Client: The target is a protein phosphatase from Gammaproteobacteria, and the binder is a minibinder of 63 residues.
Target sequence: MSVHPFDTLTLANGAKIIFTPCPGTKEASITDAVSTLKTAGASLIISVMFDEELAKLNAATLSDVTKEQNVQWLQWPISDEAGPDAIFEMAFNKDISTVLEALANQQTIAVHCKGGSGRTGLAIALILKSVGLNNDDIVTMVQTIRPKALKHPVQLAYFEQFIPFS
Starting binder sequence: QLLARWKDGDINYILFQREDGTFVLFEVRLKENGRDIEIGAREVSEDELPFLLEEIKKIRESQ

The two are predicted to dock like this:
């Protein structure tokens, strides 16, 4: 079985958030990549990619494979260039309570974009802001795992202006 | 569905209604070092909900 790369941020309460590139785009198949993340503890996978992006990477079956392995699937598409828009905001607002409940139960969630850095780091930063951490601590925590995350001016501006639960 | 959020001391409270109609209250505390967090979640019954919402109103009026 080929393994899929990932890096883990551990919260003080024991919950974990995984940064990972798109399953099926490295050496592991989609099936093996999801199995890797599940074995690492993930009970929930959040994609920040559009269906069209997944299809271009031959990963259109990712949501089905995730569900077949009894891992929950959420999708919060973020444009690589333009940052989050109303599509993202609607999905995030619908799903954020599910994410907070997972973190409260000390579960592991995984977040992926294509490379597992920019958009993944932004989505994780927004989750942490919704938890209540301040901006400077969030940037430090995320950039320790992904040094280039929150460097894109559009993404950083969105993060800084983001008001949780508004 | 978000129903309310408020702060009391160092605790951030977030009240949601789940898709099945049940209610969950998140209690998030930042510890003194500013980085360590405690995230709690508890069920809120339909009987408790009116009293909780009235308590929120009092807290907001005092702030």
């Amino acid at each position: 079985m080929s393994v899929h790369p990932f890096d883990t941020l551990t919260l003080a309460n024991g919950a974990k958030i995984i940064f990972t590139p798109c399953p099926g785009t490295k050496e592991a198949s989609i099936t093996d990549a999801v199995s890797t993340l599940k074995t690492a503890g993930a009970s929930l996978i959040i994609s920040v990619m559009f269906d069209e992006e997944l299809a271009k990477l031959n990963a259109a079956t990712l949501s089905d494979v995730t569900k077949e392995q009894n891992v929950q699937w959420l999708q919060w598409p973020i444009s690589d260039e333009a940052g989050p828009d109303a599509i993202f905001e609607m999905a995030f607002n619908k799903d954020i309570s599910t994410v907070l409940e997972a973190l409260a139960n000390q579960q592991t969630i995984a977040v992926h974009c294509k490379g597992g850095s920019g958009r993944t780091g932004l989505a994780i930063a927004l989750i942490l802001k919704s938890v209540g951490l301040n901006n400077d601590d969030i940037v430090t925590m995320v950039q320790t795992i992904r040094p280039k995350a929150l460097k894109h001016p559009v993404q950083l501006a969105y993060f800084e202006q983001f008001i949780p639960f508004s | 569905q978000l129903l309310a959020r408020w702060k009391d001391g160092d605790i951030n409270y977030i009240l949601f209604q789940r898709e099945d109609g049940t209610f969950v209250l998140f209690e998030v505390r930042l510890k003194e070092n500013g980085r360590d967090i405690e995230i709690g979640a508890r069920e809120v019954s339909e009987d408790e909900l009116p009293f909780l919402l009235e308590e929120i109103k009092k807290i907001r009026e005092s702030q």
Every structure and every verdict on binding discussed here is computed; none has been measured. The first candidate makes R35K/I37E, in a loop and the strand after it. What do those two residues touch, and how does the candidate fare?

Consultant: The starting design has no pose the predictions are sure of, so the contacts of R35 and I37 are unknown. The pair is predicted to be damaging, and the starting design stays the running best. The candidate has no reliable pose either, so contacts can't explain the result. K35 keeps the positive charge, while E37 puts a negative charge where a greasy side chain was; that second change is the likelier problem, but the two aren't separated.

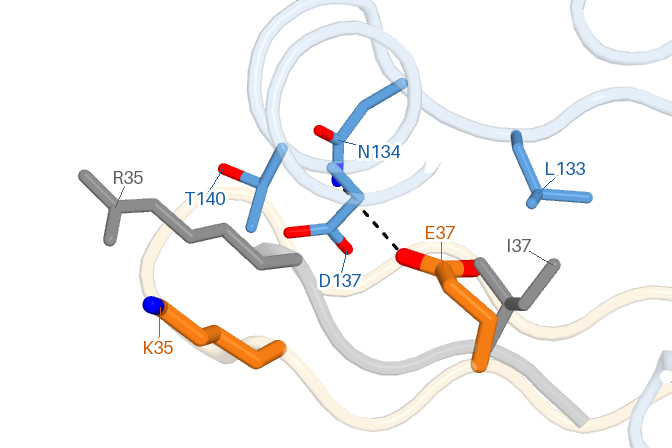
R35K and I37E near the target's L133, N134, D137 and T140, with old side chains in gray, new ones in orange and target residues in blue; the old binder is laid onto the new pose. Dashes in these pictures mark polar contacts in a single prediction; the text counts only contacts that most of the models share.

Client: The next candidate is V24I, in the third strand, again made on the starting design. Does one extra carbon matter?

Consultant: V24 has no dependable contacts to list, for the same reason. The edit is predicted to be advantageous, and V24I becomes the running best. The complex now has a trustworthy pose, in which I24 rests against the target's E101. A likely reason is size: isoleucine offers a little more surface than valine.

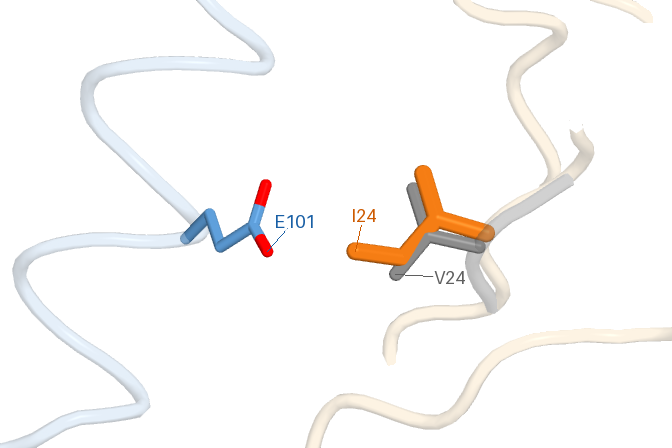
V24I beside the target's E101.

Client: On that background, V28A/R35Y trims a residue in the third strand and swaps the loop arginine for an aromatic. What is at stake?

Consultant: In the running best, V28 sits against the target's V131, and R35 lies along the target's D137. The modelled interaction gets weaker, so neither edit is carried forward. The pose is no longer reliable, which leaves no new contacts to read. Alanine has less side chain to offer V131, which may contribute, but the pair can't be split into separate effects.

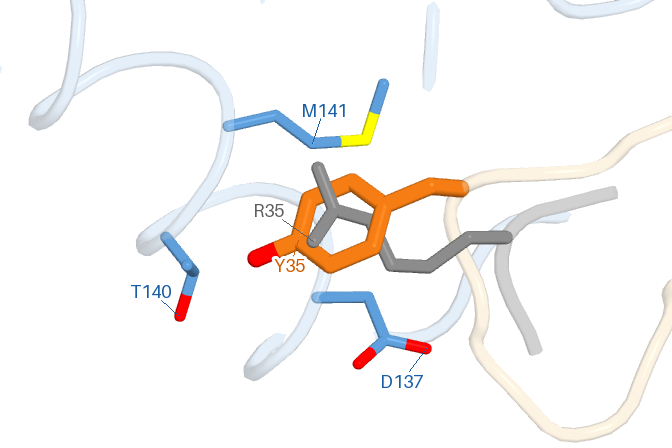
R35Y near the target's D137, T140 and M141.

Client: Then I14V/I37S, one edit in the second strand and one in the fourth. What do the two isoleucines do beforehand?

Consultant: I14 meets the target's F165, while I37 reaches a greasy patch made of the target's L11, V131 and L133. The candidate scores far below the running best, which stands. Its contacts can't be read with confidence. Both new side chains are smaller, and serine is also polar, so lost greasy contact is a reasonable inference. How much each edit costs is unknown.

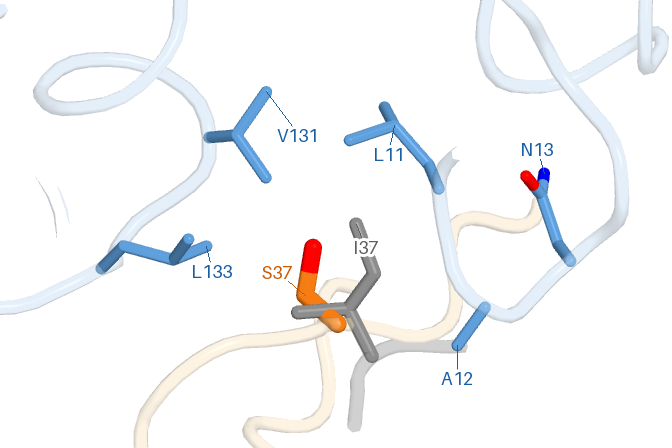
I37S near the target's L11, A12, N13, V131 and L133.

Client: Position 14 comes up again in I14P/F26I, this time with a change in the third strand. What does F26 hold?

Consultant: F26 covers the target's S97, L100 and E101, and I14 still leans on F165. Together the edits are expected to reduce affinity, so the running best is unchanged. No dependable pose remains. Isoleucine is smaller than phenylalanine and has no aromatic ring, so it probably covers that helix less well; proline at 14 may do harm of its own, and nothing here tells them apart.

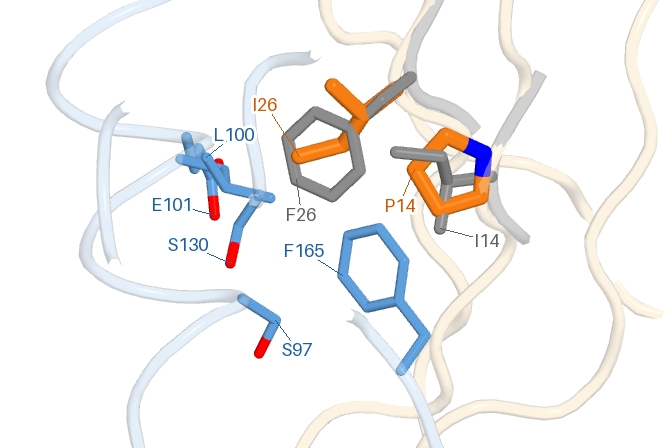
I14P and F26I near the target's S97, L100, E101, S130 and F165.

Client: Now a single edit, F16Y, in the second strand. It adds just one hydroxyl to the ring. Is that harmless?

Consultant: F16 touches the target's I96, S97 and F165. The edit is predicted to be damaging, and F16 is kept. The predictions lose their firm pose, so Y16 has no contacts to report. Since the ring itself is retained, the added polar group is the probable cause, in a spot lined largely by greasy residues.

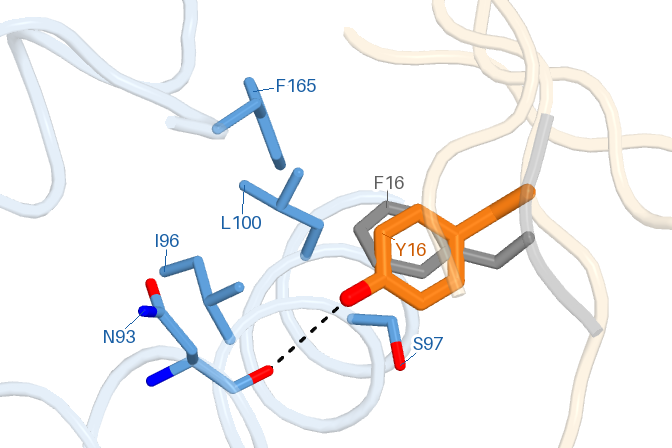
F16Y near the target's N93, I96, S97, L100 and F165.

Client: F16R tries the same position with a long, charged side chain. The starting contacts are the same, I assume?

Consultant: They are: the target's I96, S97 and F165. This candidate is expected to reduce affinity severely, and the running best doesn't move. Again there is no trustworthy pose. A positive charge is a poor match for I96 and F165, and that probably explains a heavier penalty than tyrosine brings.

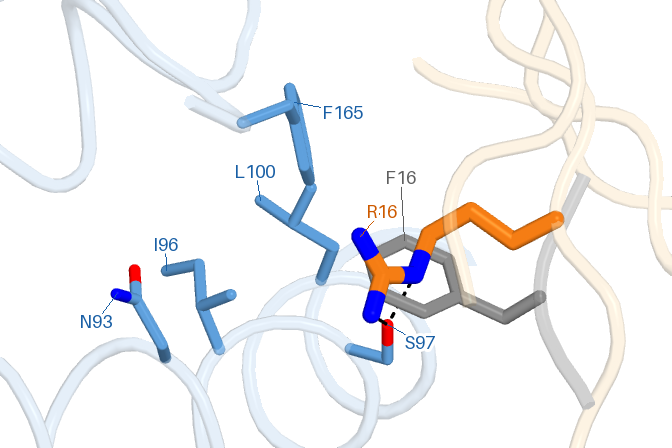
F16R near the target's N93, I96, S97, L100 and F165.

Client: L30E, at the end of the third strand, also brings in a charge. What does L30 do?

Consultant: It rests on the target's L133. With glutamate there, the modelled interaction gets much weaker, and the edit is dropped. E30 has no contacts that can be relied on. The likely reason is simple: a negative charge replaces a greasy side chain that faces a leucine.

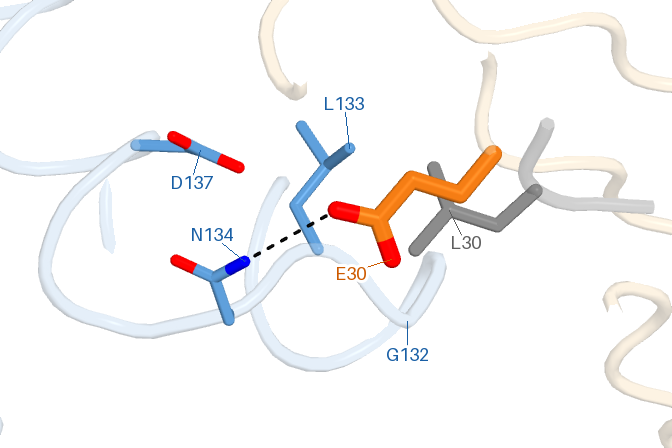
L30E near the target's G132, L133, N134 and D137.

Client: What if position 30 becomes aromatic instead? L30Y/I39L does that, and also reshapes an isoleucine in the fourth strand.

Consultant: L30 still lies against the target's L133, and I39 touches the target's A104 and V131. The pair scores far below the running best, which is retained. With no firm pose, the contacts don't say which edit is to blame. Tyrosine is bulkier than leucine and carries a polar hydroxyl, which may not suit L133; leucine at 39 is just as greasy as isoleucine, so its share is harder to guess.

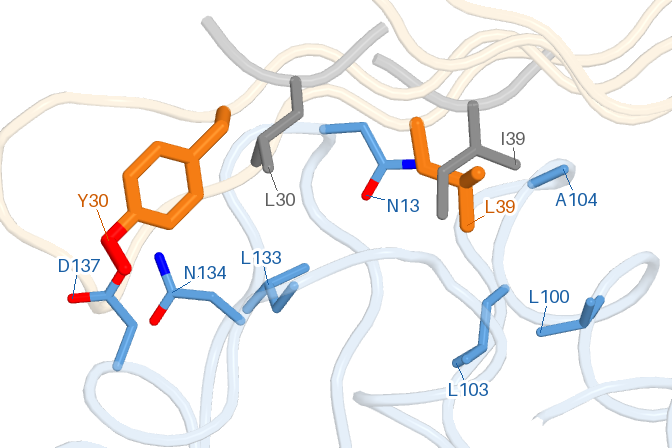
L30Y and I39L near the target's N13, L100, L103, A104, L133, N134 and D137.

Client: R5M/L30I gives up a charge in the first strand and tries a third replacement at 30. R5 looks useful, doesn't it?

Consultant: It does have a role: its side chain hydrogen-bonds to the backbone of the target's P164 and lies over F165. L30 is on L133 as before. Even so, the pair is predicted to be highly advantageous, and both edits join the running best.

M5 keeps F165 but not the hydrogen bond, and I30 touches G132 as well as L133. Elsewhere, the side chain of the binder's N12 now bonds to the backbone of V131, I37 pairs backbone to backbone with A12, and R35 reaches M141. In exchange, D36 loses A12 and I39 loses V131. A greasy side chain probably suits F165 well, but the gain belongs to the pair.

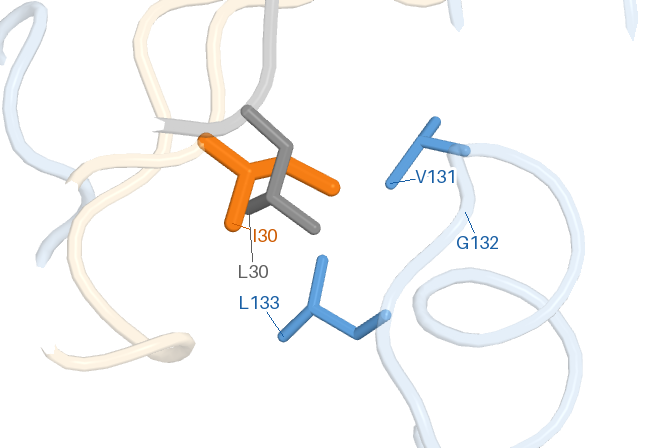
L30I near the target's V131, G132 and L133.

Client: From that new running best, L2F/R35L changes the first strand and the loop. Doesn't R35 have a charged partner?

Consultant: Yes, it forms a salt bridge with the target's D137 and also touches M141. L2 sits on F165. Despite the lost salt bridge, the candidate is expected to enhance affinity, and both edits are carried forward.

F2 stays on F165, now with an aromatic ring. L35 lies against D137, T140 and M141, and its greasy side chain probably suits M141. Nearby, M5 and I14 both gain V131, and F26 gains A104; I30 loses G132, and I37 loses a backbone bond to N13. Neither edit can claim the gain alone.

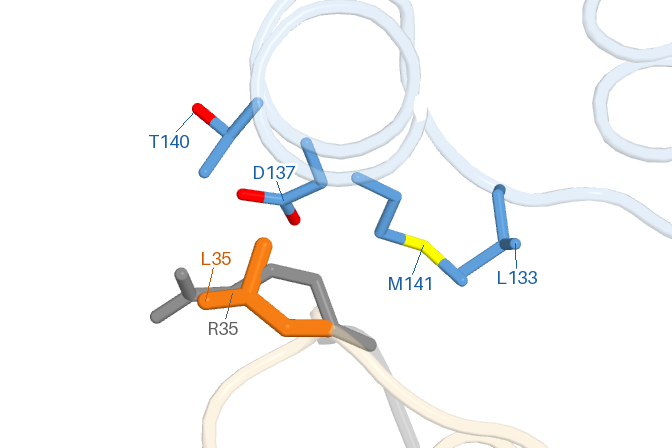
R35L near the target's L133, D137, T140 and M141.

Client: K31I then replaces a loop lysine with a greasy residue. What does K31 hold?

Consultant: It lies against the target's A12. The edit is predicted to be tolerated, with no real change, so K31 stays. I31 only grazes A12, L35 lets go of M141 and D36 lets go of L11. Those losses might suggest a penalty, yet the predictions show none, and the contacts don't explain why.

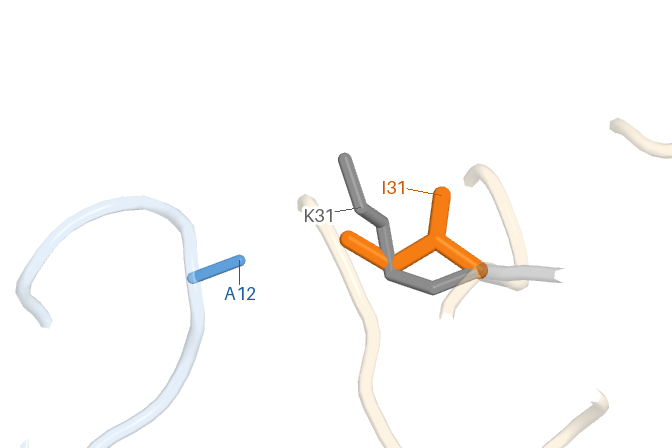
K31I near the target's A12.

Client: N33D adds a negative charge in the same loop. Is the target close?

Consultant: Only just: N33 has a marginal contact with the target's D137. The candidate scores level with the running best, which is kept. D33 has the same faint contact. Two negative charges would normally repel, but with so little contact the effect is probably small.

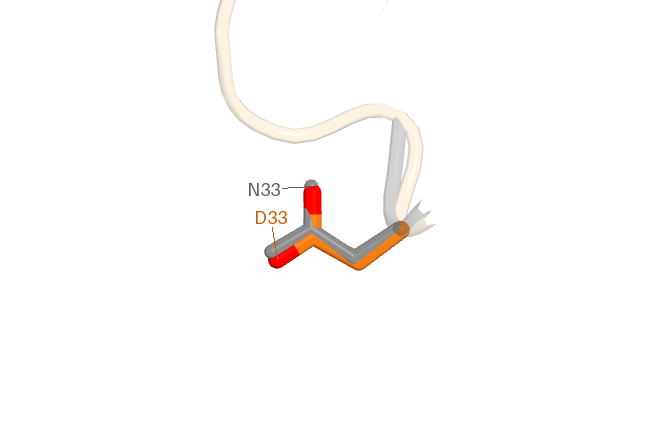
N33D, with no target residue close enough to be drawn.

Client: K31I returns alongside a shortened acid in K31I/E38D. What does E38, in the fourth strand, add?

Consultant: Like K31, it rests on the target's A12. The pair is predicted to be neutral, and the running best holds. I31 and D38 each make only slight contact with A12, D38 also brushes N13, and D36 again loses L11. The acid keeps its charge and loses only a little length, which may be why so little changes.

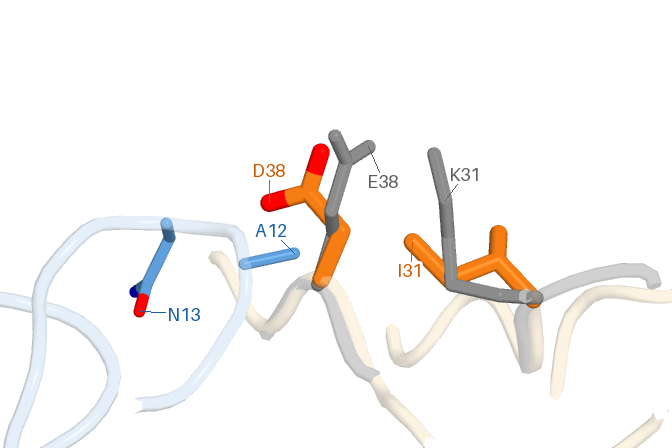
K31I and E38D near the target's A12 and N13.

Client: G40S/E43D makes two small changes further along the fourth strand. Do those residues meet the target?

Consultant: Hardly. G40 skims the target's A104, and E43 has no lasting contact. Affinity is expected to stay about where it was, and neither edit is adopted. S40 skims A104 just as G40 did, and D43 remains clear of the target, so there is little at the interface to alter.

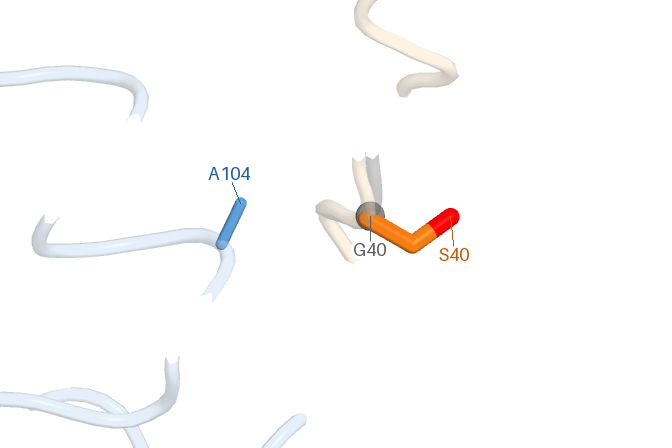
G40S near the target's A104.

Client: F51E sits in the first helix. Does it reach the target?

Consultant: F51 makes no lasting contact with it. Nevertheless, the edit is predicted to be damaging, and F51 stays. E51 doesn't touch the target either, but M5 loses V131, K31 loses A12 and D36 loses L11, while I30 regains G132. Direct contact can't explain the result. Swapping a greasy ring for a charge may disturb the binder itself, though that is only a guess.

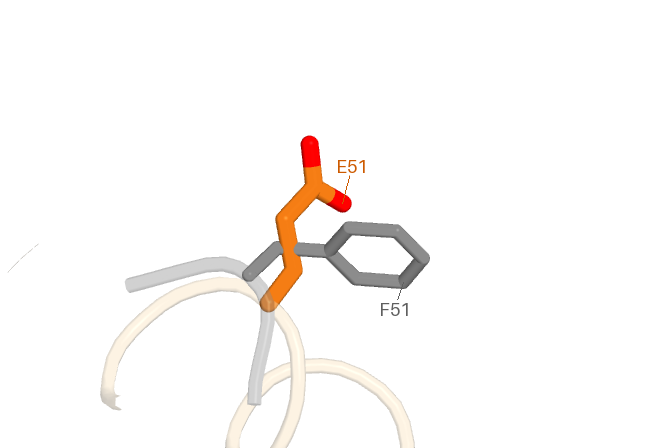
F51E, with no target residue close enough to be drawn.

Client: D36L/I37V changes two neighbours, the end of the loop and the start of the fourth strand. What do they hold?

Consultant: D36 touches the target's L11 and A12, and its side chain hydrogen-bonds to A12's backbone. I37 covers L11 and L133 and pairs with A12 through its own backbone. The modelled interaction gets far weaker, so both residues are kept.

L36 still touches A12 but has lost the hydrogen bond and L11. V37 keeps the backbone pairing and L133, also without L11. Further off, M5 and I14 lose V131, F26 loses A104 and I30 regains G132. The missing polar group at 36 and the smaller side chain at 37 probably both matter, in unknown proportion.

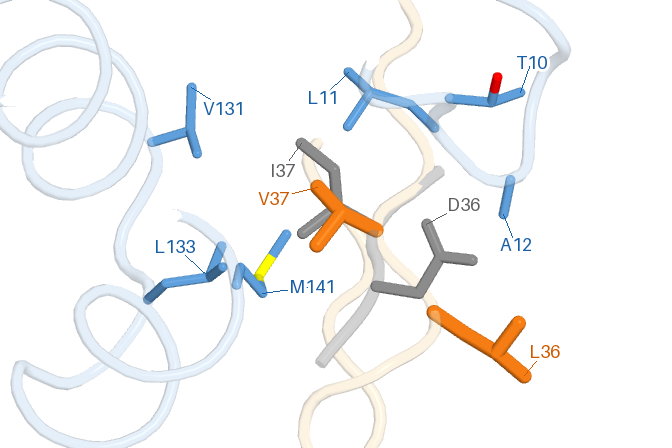
D36L and I37V near the target's T10, L11, A12, V131, L133 and M141.

Client: So which design is the best overall?

Consultant: The one carrying L2F, R5M, V24I, L30I and R35L. It is predicted to be far better than the starting design, with an interface the predictions are confident about.
Final binder sequence: QFLAMWKDGDINYILFQREDGTFILFEVRIKENGLDIEIGAREVSEDELPFLLEEIKKIRESQ

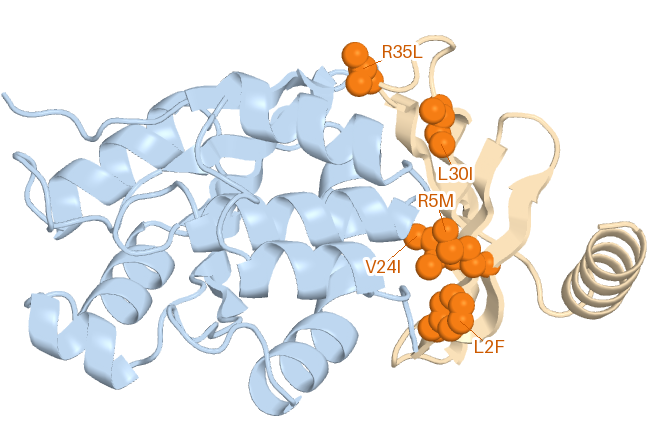
The whole final complex, with the target in pale blue, the binder in pale orange and the side chains that differ from the start as orange spheres.

Client: What does this target want from a binder, then?

Consultant: The predictions favor a broad greasy face with a few well-placed polar contacts. Around the target's F165, they favor F2, M5, I14 and F16. Position 16 gives the clearest lesson: keep phenylalanine, since even one added hydroxyl is predicted to hurt, and a positive charge hurts more.

Along the target's helix near L100, E101 and A104, I24, F26 and I39 supply the cover, and R18 adds a salt bridge with E101 that no edit tests. I24 is favored on its own evidence; F26 and I39 were changed only alongside other residues.

Against V131 and L133, keep V28, I30 and I37 greasy. Glutamate at 30 is clearly disfavored, and tyrosine there looks risky. Serine, glutamate and valine at 37 all appear in losing pairs, so isoleucine is the safer choice. At 35, leucine appears in a winning pair, so a salt bridge with D137 doesn't seem essential.

At the target's L11 and A12, D36 offers a side-chain hydrogen bond worth keeping, though its loss was tested only together with I37V. Positions 31, 33, 38, 40 and 43 tolerate the modest edits tried. Avoid charges facing the greasy patches, and don't assume a residue away from the target is free to change: F51 isn't.